Engineer: Which surface of the target, a cytidyltransferase-like domain-containing protein, does this 90-residue minibinder cover? These are the sequences I'm starting from.
Target: MTRRVGYAAGAFDLFHIGHLNILKHARSACDHLIAGVVSDDMLRLTKGIEPVVPLAERLEIVRQIRYVDEVCAETVPDKLDVWWELRFDVFFKGDDWRGTEKGMRLEREFAAVGVEVVYFPYTVTTSSSQLRRALDALAG
Starting binder: MSEEEIEELLEEWDEILEKLAEYLEEHGDDVESEEFKELRERKKRQVEKIVKALAGSSKKSRLFSEFIERFDDRSEEFQEKFRRFYRFLR

Predicted complex (target, then binder):
Amino acid sequence: MTRRVGYAAGAFDLFHIGHLNILKHARSACDHLIAGVVSDDMLRLTKGIEPVVPLAERLEIVRQIRYVDEVCAETVPDKLDVWWELRFDVFFKGDDWRGTEKGMRLEREFAAVGVEVVYFPYTVTTSSSQLRRALDALAG
Amino acid sequence: MSEEEIEELLEEWDEILEKLAEYLEEHGDDVESEEFKELRERKKRQVEKIVKALAGSSKKSRLFSEFIERFDDRSEEFQEKFRRFYRFLR
Repeated sequence: MTRRVGYAAGAFDLFHIGHLNILKHARSACDHLIAGVVSDDMLRLTKGIEPVVPLAERLEIVRQIRYVDEVCAETVPDKLDVWWELRFDVFFKGDDWRGTEKGMRLEREFAAVGVEVVYFPYTVTTSSSQLRRALDALAG
Repeated sequence: MSEEEIEELLEEWDEILEKLAEYLEEHGDDVESEEFKELRERKKRQVEKIVKALAGSSKKSRLFSEFIERFDDRSEEFQEKFRRFYRFLR
């Protein structure tokens, strides 16, 4: 009866098959998928990286992915701020957080507002880091 | 941006969090009000300002470390107060 809204966030920089598989997996586990695209400032602050593709372009690319029903910019670290705006029912996260202090804290925060945290497999064979290294090697 | 300017942004963030906590103590079951929505939006915009200010600064700055520590502590404290009231809405 009730539509299940899912939320998955990522940089989605230098979009590749790993990103697509994450979104495909998330969409199979909900009825409506919102993809959060992490802003340039957030990536600089939290990960110390400069995105290759600007936020506005990353948003447009992700918006066109068939598994994505909505996009938004993720501009703050607090996931409940995002939830208050979007009211999703399922929060998708890479399984590298499963069992960690950060993961358990996230689960507690979302449980308080009725949000399920679902971990998906994270592949390390294709990543933005691999692509950046390849681009740097060609330039070099 | 100067250290003093970043500290001012952090102080303003503290003030907004105090107002949110005060609201929840006084009106905890009315979390869908326009007043609470406005306070949440102010909080989000303030954090966006802090993120922007720190994103281009030295990662070794004391204020960067203080933001991460304050953010974790304050978010946790806020969420705990919020959980007391919100469970009746879901």

Analyst: It covers a patch that mixes greasy and acidic side chains. The target offers Trp83 and Trp84 near the middle, Leu45 and Pro77 as smaller hydrophobic spots, and Asp78, Asp81 and Glu85 as negative charges. The binder lays helices 2 and 3 across it, with loop residues at the edges. On the binder, Phe36 and Phe82 rest on the target's Trp84, Leu54 meets Leu45, and Lys43 and Lys44 pair with the acids. Bear in mind that the structures and the binding changes we discuss are all a computer model's predictions; none of them has been measured.

Engineer: The starting design is the parent, then. On helix 1, should I prioritize L20M when choosing which binders to make?

Analyst: No particular reason to; predicted binding is unchanged, so the parent stays. Residue 20 has no steady contact with the target as leucine or as methionine. The model does lose the contact between the binder's Phe36 and the target's Trp84, yet the ranking hardly moves. Swapping one hydrophobic side chain for another away from the interface probably matters little.

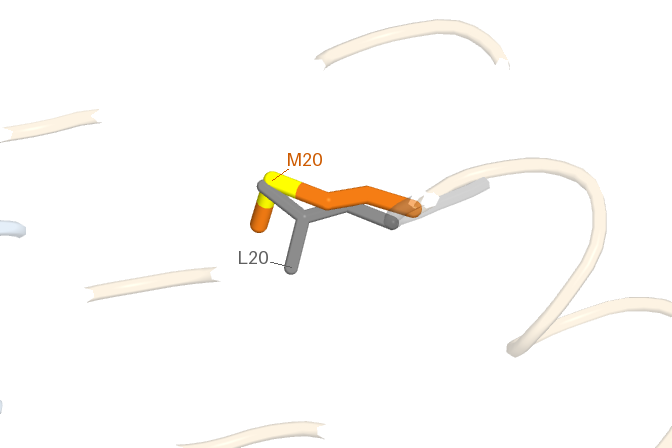
L20M up close, with the old side chain gray, the new one orange and target residues blue, though none is close enough to be drawn. Throughout, dashed lines are the polar contacts of just the one model drawn; the text follows the consensus of the predictions, so the two can differ.

Engineer: Any binding penalty from L54M, on helix 2?

Analyst: Yes, a large one is predicted, and the parent stays. Leu54 sits against the target's Leu45. With methionine there, the model can't settle on a reliable placement for the mutant, so there are no new contacts to compare. Both side chains are hydrophobic, so polarity doesn't explain the drop; methionine's different shape may fit less well.

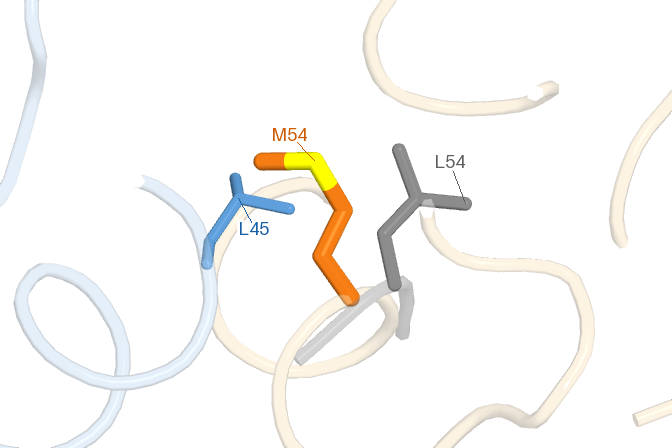
L54M laid onto the parent's pose, with the target's Leu45.

Engineer: Is F71M/R83V, both on helix 3, an upgrade over the parent?

Analyst: No, it's a sideways move by prediction, and the parent is kept. Phe71 touches the target's Pro77 and Asp78; Met71 keeps only Pro77. Val83 still rests on the target's Ala112, as Arg83 did. Nearby, the binder's Asp72 gains a salt bridge with the target's Arg105 while Glu76 loses its own, and Gln79 leaves Leu80. One salt bridge replacing another may help explain the even result.

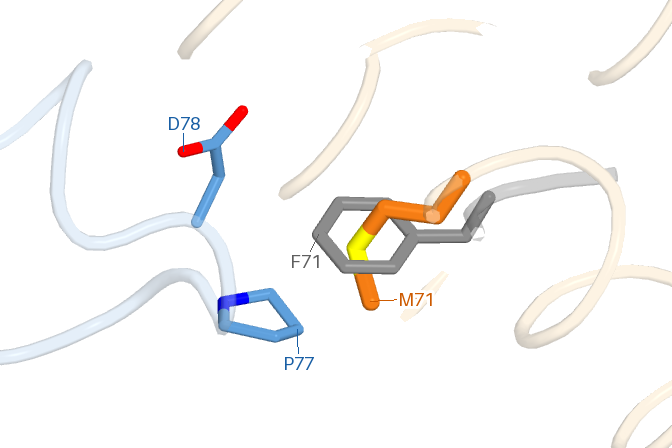
F71M beside the target's Pro77 and Asp78.

Engineer: Summarise the binding consequence of R40I/D72Q, one edit on helix 2 and one on helix 3.

Analyst: Much reduced binding, as modelled; the parent stands. Arg40 lies on the target's Trp84, and Asp72 is only marginally in contact with Arg105. The mutant gets no dependable pose, so its contacts are unknown. Both edits remove a charge from a charged neighbourhood, which may be the trouble, but nothing here separates the two.

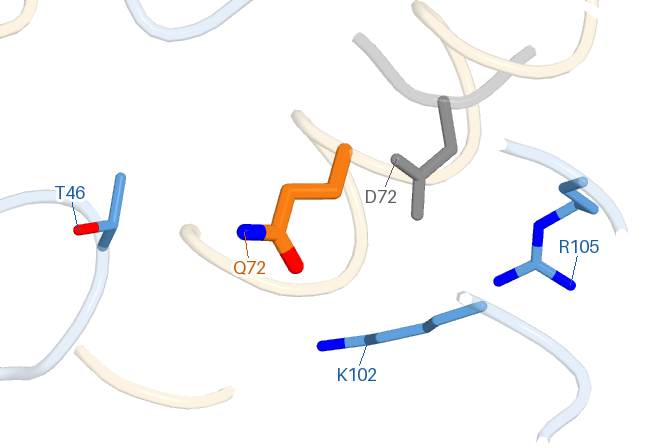
D72Q with the target's Thr46, Lys102 and Arg105.

Engineer: What's the binding outcome of R40K/Y86L, on helix 2 and in the C-terminal loop?

Analyst: A large predicted reduction, so the parent is unchanged. Arg40 covers the target's Trp84, while Tyr86 touches Trp83, Trp84 and Val113. Again the model finds no trustworthy placement. Lysine keeps the positive charge at 40, so charge alone can't account for the loss. Leucine gives up an aromatic ring beside two tryptophans, a possible factor, but the edits arrive together and share the blame.

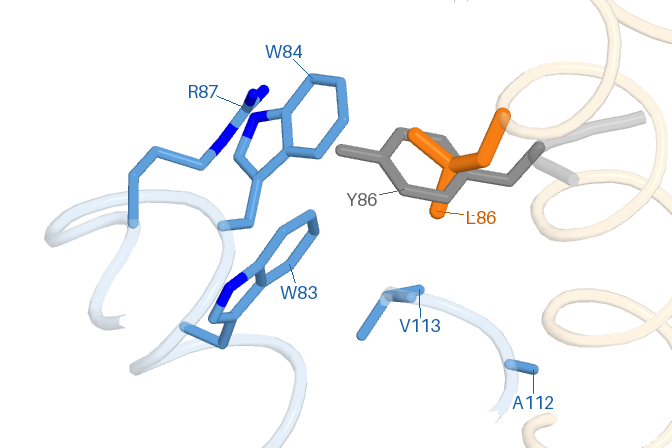
Y86L with the target's Trp83, Trp84, Arg87, Ala112 and Val113.

Engineer: Does R40Y, by itself on helix 2, compromise binding relative to the parent?

Analyst: No, it's a predicted improvement, and R40Y becomes the new parent. Arg40 only packed against the target's Trp84. Tyr40 keeps that contact, also touches Asp81 and hydrogen-bonds to it. The binder's Lys43 loses its salt bridge with Asp78 but keeps the one with Asp81. Tyrosine probably suits the spot because it offers an aromatic ring for the tryptophan and a polar group for the acid.

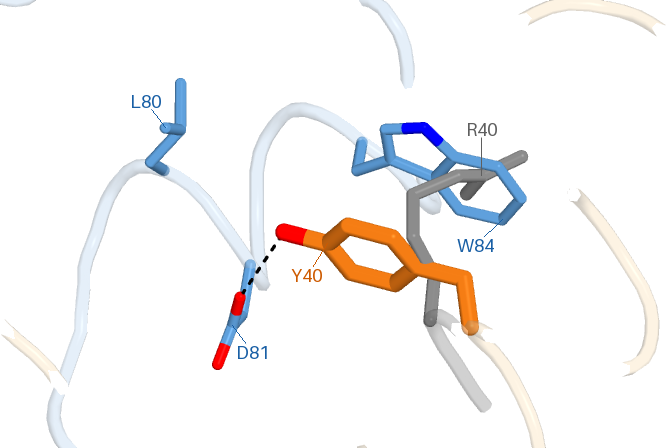
R40Y with the target's Leu80, Asp81 and Trp84.

Engineer: With Tyr40 in place, should I prioritize L20M/Q79N, on helices 1 and 3?

Analyst: Yes, prioritize it; binding is predicted to rise, and this pair joins the parent. Met20 still has no steady target contact. Gln79 hydrogen-bonds to the target's Asp78 and Asp81; the shorter Asn79 keeps the bond to Asp78 and the contact with Leu80. That is fewer contacts, so they don't explain the gain. L20M alone made no difference on the earlier parent, which points towards Q79N without proving it.

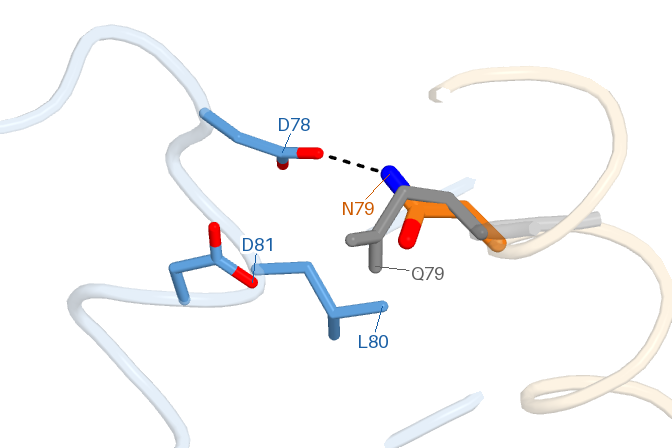
Q79N with the target's Asp78, Leu80 and Asp81.

Engineer: Any binding penalty from K43Y/K44L, neighbours on helix 2?

Analyst: Yes, a heavy one is expected, and the parent holds. Lys43 makes a salt bridge with the target's Asp81, and Lys44 makes one with Glu85. The altered binder has no pose the model trusts. Both edits remove a positive charge facing an acid, which likely hurts, though the pair can't say which lysine matters more.

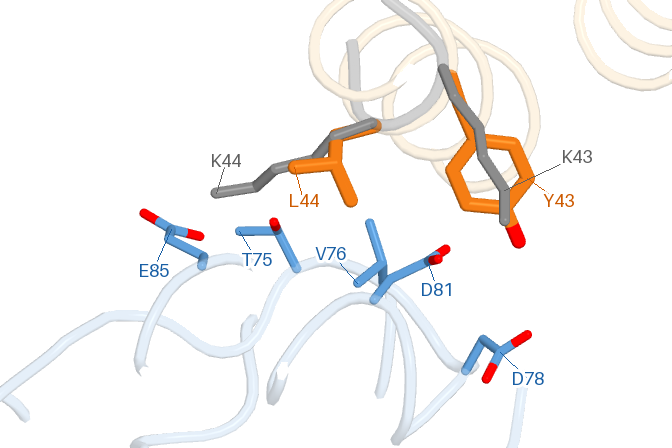
K43Y and K44L laid onto the parent's pose, with the target's Thr75, Val76, Asp78, Asp81 and Glu85.

Engineer: Is Y40R, which restores the original arginine, an upgrade over the current parent?

Analyst: No, it's a predicted downgrade, so Tyr40 stays. Arg40 still lies on the target's Trp84, but the hydrogen bond to Asp81 is gone, and the arginine now sits near the target's Arg87. Two positive charges close together probably add to the cost. This single edit agrees with the earlier gain from R40Y.

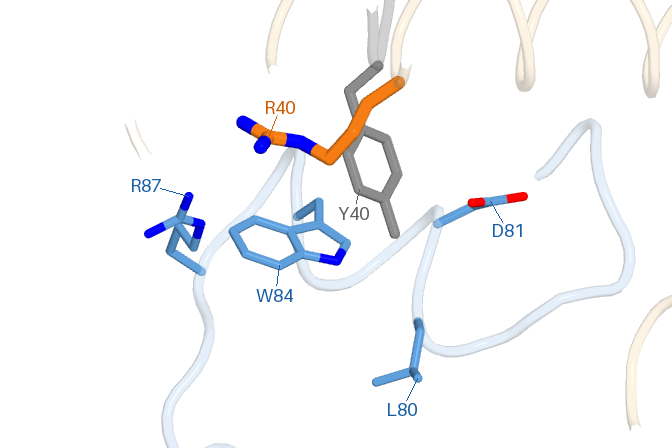
Y40R with the target's Leu80, Asp81, Trp84 and Arg87.

Engineer: Summarise the binding consequence of E76D/N79S/F82L/Y86R, three edits on helix 3 and one in the loop after it.

Analyst: Strongly reduced binding, according to the model; the parent remains. The binder shifts on the target. Ser79 loses Asn79's hydrogen bond to Asp78, and Leu82 no longer touches Leu80 or Trp84 as Phe82 did. Arg86 leaves Trp83 and Val113 for Leu80. Asp76 has no steady contact, where Glu76 sat near the like-charged Glu109. Smaller side chains at 79 and 82 may leave the helix poorly held, but four edits can't be ranked.

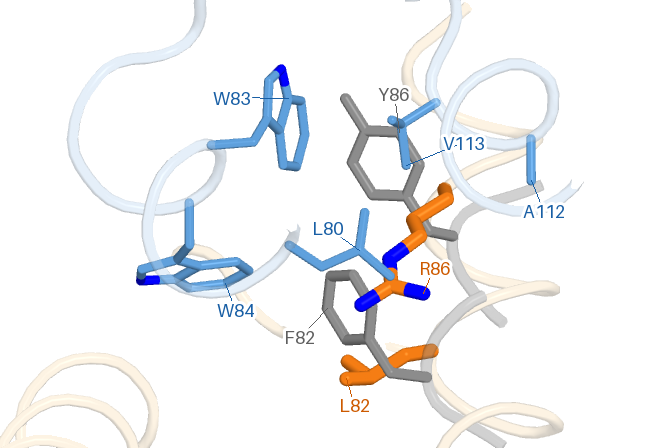
F82L and Y86R with the target's Leu80, Trp83, Trp84, Ala112 and Val113.

Engineer: What's the binding outcome of E32V/Y40F, in the loop before helix 2 and on the helix itself?

Analyst: A large reduction is predicted, leaving the parent as it was. Phe40 still touches the target's Asp81 and Trp84 but lacks tyrosine's hydrogen bond to Asp81. Val32 gives up Glu32's salt bridge with Arg87. Each edit trades a polar partnership for a hydrophobic side chain, a plausible cause. Phe82 also drifts off Leu80 and Trp84, so the damage isn't confined to the edited positions.

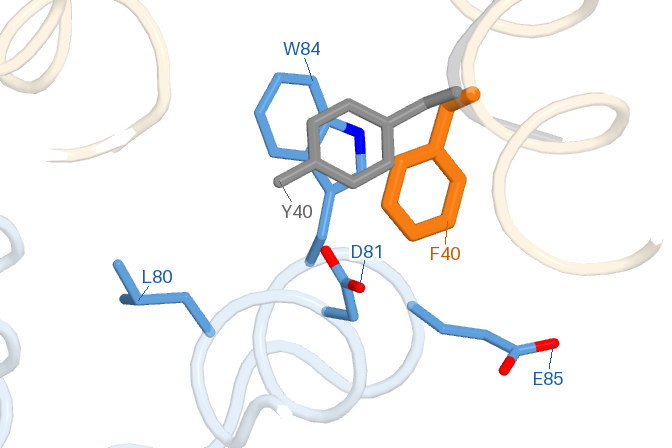
Y40F with the target's Leu80, Asp81, Trp84 and Glu85.

Engineer: Does E32Y/K44P/L54I/K59R, spread over two loops and helix 2, compromise binding?

Analyst: Yes, severely by prediction, and the parent is retained. In the parent, Glu32 pairs with the target's Arg87, Lys44 pairs with Glu85, Leu54 is only marginally in contact with Leu45, and Lys59 hydrogen-bonds to the backbone of Arg44. The mutant can't be placed with any assurance. Proline tends to disrupt helices, so K44P is a natural suspect, but no variant isolates it.

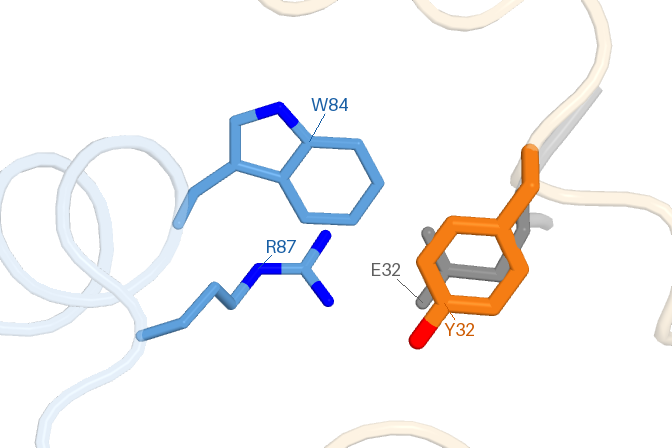
E32Y laid onto the parent's pose, with the target's Trp84 and Arg87.

Engineer: Should I prioritize F36Y, a single edit on helix 2?

Analyst: No, deprioritize it; predicted binding falls sharply and the parent stays. Tyr36 still lies on the target's Trp84, as Phe36 does, and the binder's Val31 and Ile68 even gain contacts with Trp84 and Leu45. The contacts therefore don't explain the loss. The added polar group may be unwelcome here, but that is only a guess.

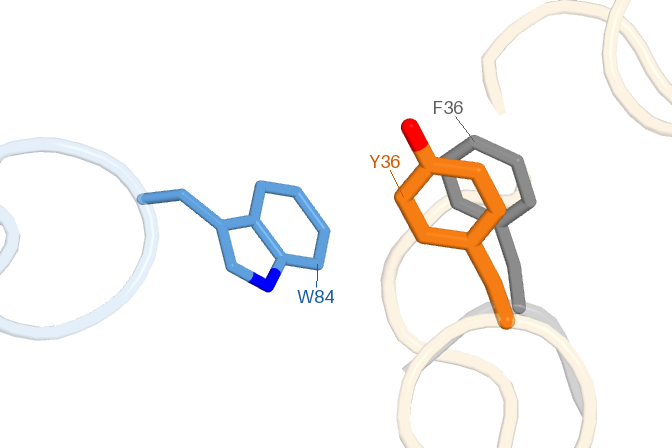
F36Y with the target's Trp84.

Engineer: Any binding penalty from E32D/K59L, both in loops?

Analyst: Yes, a plain one is predicted, so the parent is kept. Asp32 has the same charge as Glu32 but is shorter, and it loses the salt bridge with the target's Arg87. Leu59 can't replace Lys59's hydrogen bond to the backbone of Arg44. Both losses could contribute, and their shares are unknown.

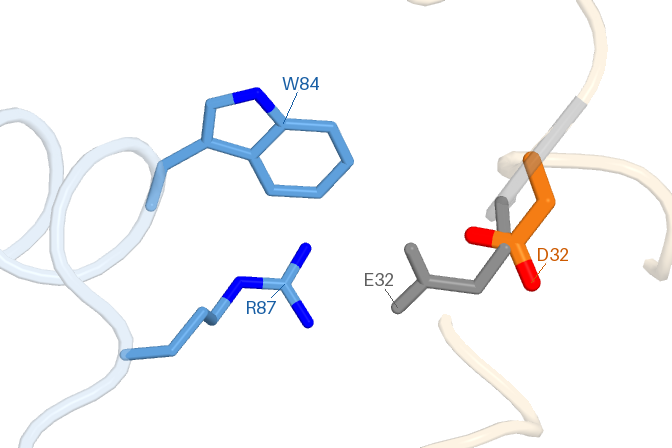
E32D with the target's Trp84 and Arg87.

Engineer: Is W13F/L63F/I68Q/S75R, one edit on helix 1 and three on helix 3, an upgrade over the parent?

Analyst: Yes, it's a predicted upgrade, and all four edits carry forward. Residues 13 and 63 have no steady target contact before or after, and 68 stays at the fringe of Leu45. Arg75 is the visible change: Ser75 barely met Asp78, whereas arginine forms a salt bridge with it and touches Pro77. A positive charge beside an acid is a likely contributor, but S75R isn't tested alone.

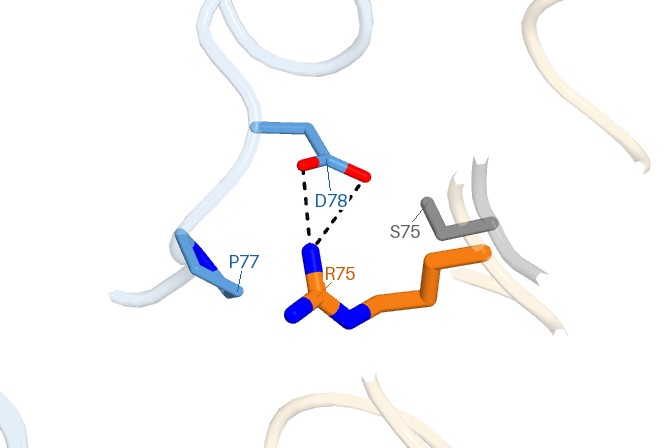
S75R with the target's Pro77 and Asp78.

Engineer: Summarise the binding consequence of F82S, on helix 3.

Analyst: Markedly reduced binding, in the model's estimate; the parent stands. Phe82 covers the target's Leu80 and Trp84, and Ser82 makes no steady contact. Arg75 also loses its salt bridge with Asp78. New contacts from the binder's Phe71, Leu89 and Arg90 don't make up for it. Serine is probably too small and polar for this hydrophobic spot.

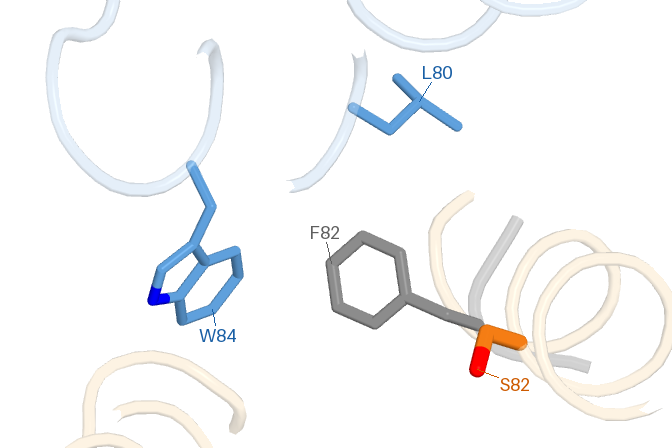
F82S with the target's Leu80 and Trp84.

Engineer: What's the binding outcome of Y86V, alone in the C-terminal loop?

Analyst: No meaningful shift is predicted, so the parent isn't replaced. Val86 leaves the target's Trp83 but keeps Val113, and the binder's Val31 picks up Trp84. Since valine matches tyrosine, an aromatic ring seems unnecessary here, and a hydrophobic side chain may be enough.

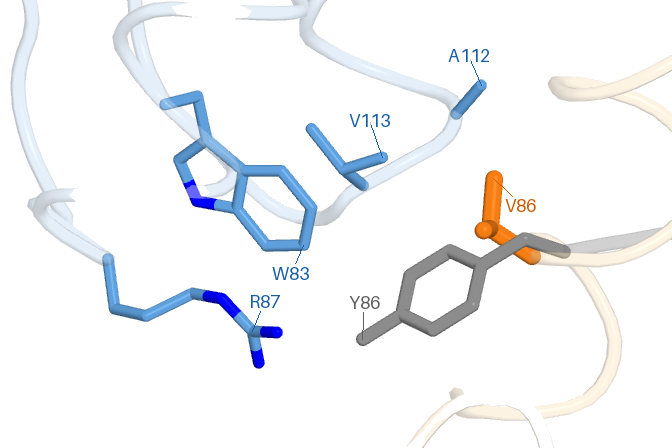
Y86V with the target's Trp83, Arg87, Ala112 and Val113.

Engineer: Does E32D/V51L/R75F/E76K, across the loop and helices 2 and 3, compromise binding?

Analyst: Yes, badly, as predicted, and the parent survives. Val51 touches the target's Asp41, Met42 and Leu45; Arg75 pairs with Asp78; Glu32 pairs with Arg87. No credible pose emerges for the mutant. Losing Arg75's charge beside Asp78 may matter. E76K removes a like-charge clash with Glu109, yet that doesn't rescue the group.

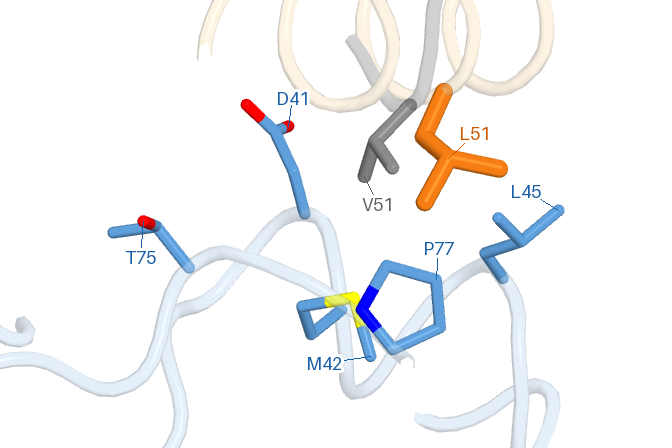
V51L laid onto the parent's pose, with the target's Asp41, Met42, Leu45, Thr75 and Pro77.

Engineer: Which design is the overall best, then?

Analyst: The parent that came out of W13F/L63F/I68Q/S75R, which also carries R40Y and L20M/Q79N. It is predicted to bind far better than the starting design.
Final binder: MSEEEIEELLEEFDEILEKMAEYLEEHGDDVESEEFKELYERKKRQVEKIVKALAGSSKKSRFFSEFQERFDDRREEFNEKFRRFYRFLR

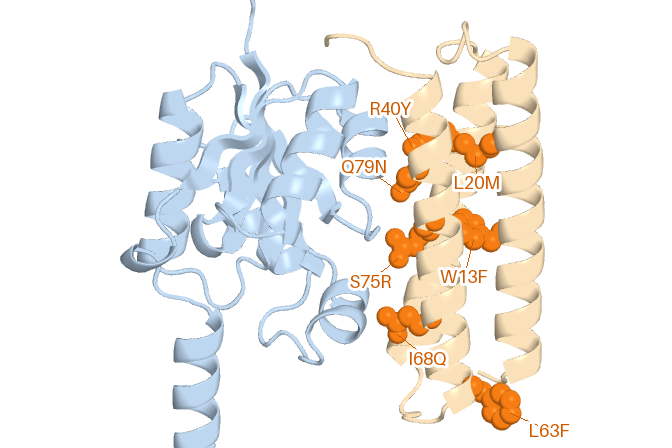
The whole final complex, target pale blue and binder pale orange, with side chains that differ from the start as orange spheres.

Engineer: What does this target want from a binder?

Analyst: The predictions favor hydrophobic anchors matched to its greasy spots. On the binder, keep Phe36 and Phe82 over the target's Trp84, and Leu54 against Leu45; single edits at all three are predicted to cost a lot, even conservative ones at 36 and 54. Position 40 wants a side chain both aromatic and polar: tyrosine beats arginine in either direction, and isoleucine, lysine and phenylalanine appear only in losing pairs.

Around those anchors, match charge to charge. Lys43 and Lys44 face the target's acids, Glu32 faces Arg87, and Arg75 probably helps by meeting Asp78. Asn79 looks favorable beside Asp78 as well. The evidence for these positions comes from combined edits, so it is suggestive rather than settled. Position 86 is more forgiving, since valine does as well as tyrosine, though leucine and arginine appear only in losing groups.

Avoid shrinking Phe82, placing a positive charge near the target's Arg87, or stripping charges that face an opposite one. And don't assume a kept contact means kept binding: F36Y still touches Trp84 and is predicted to fall far behind.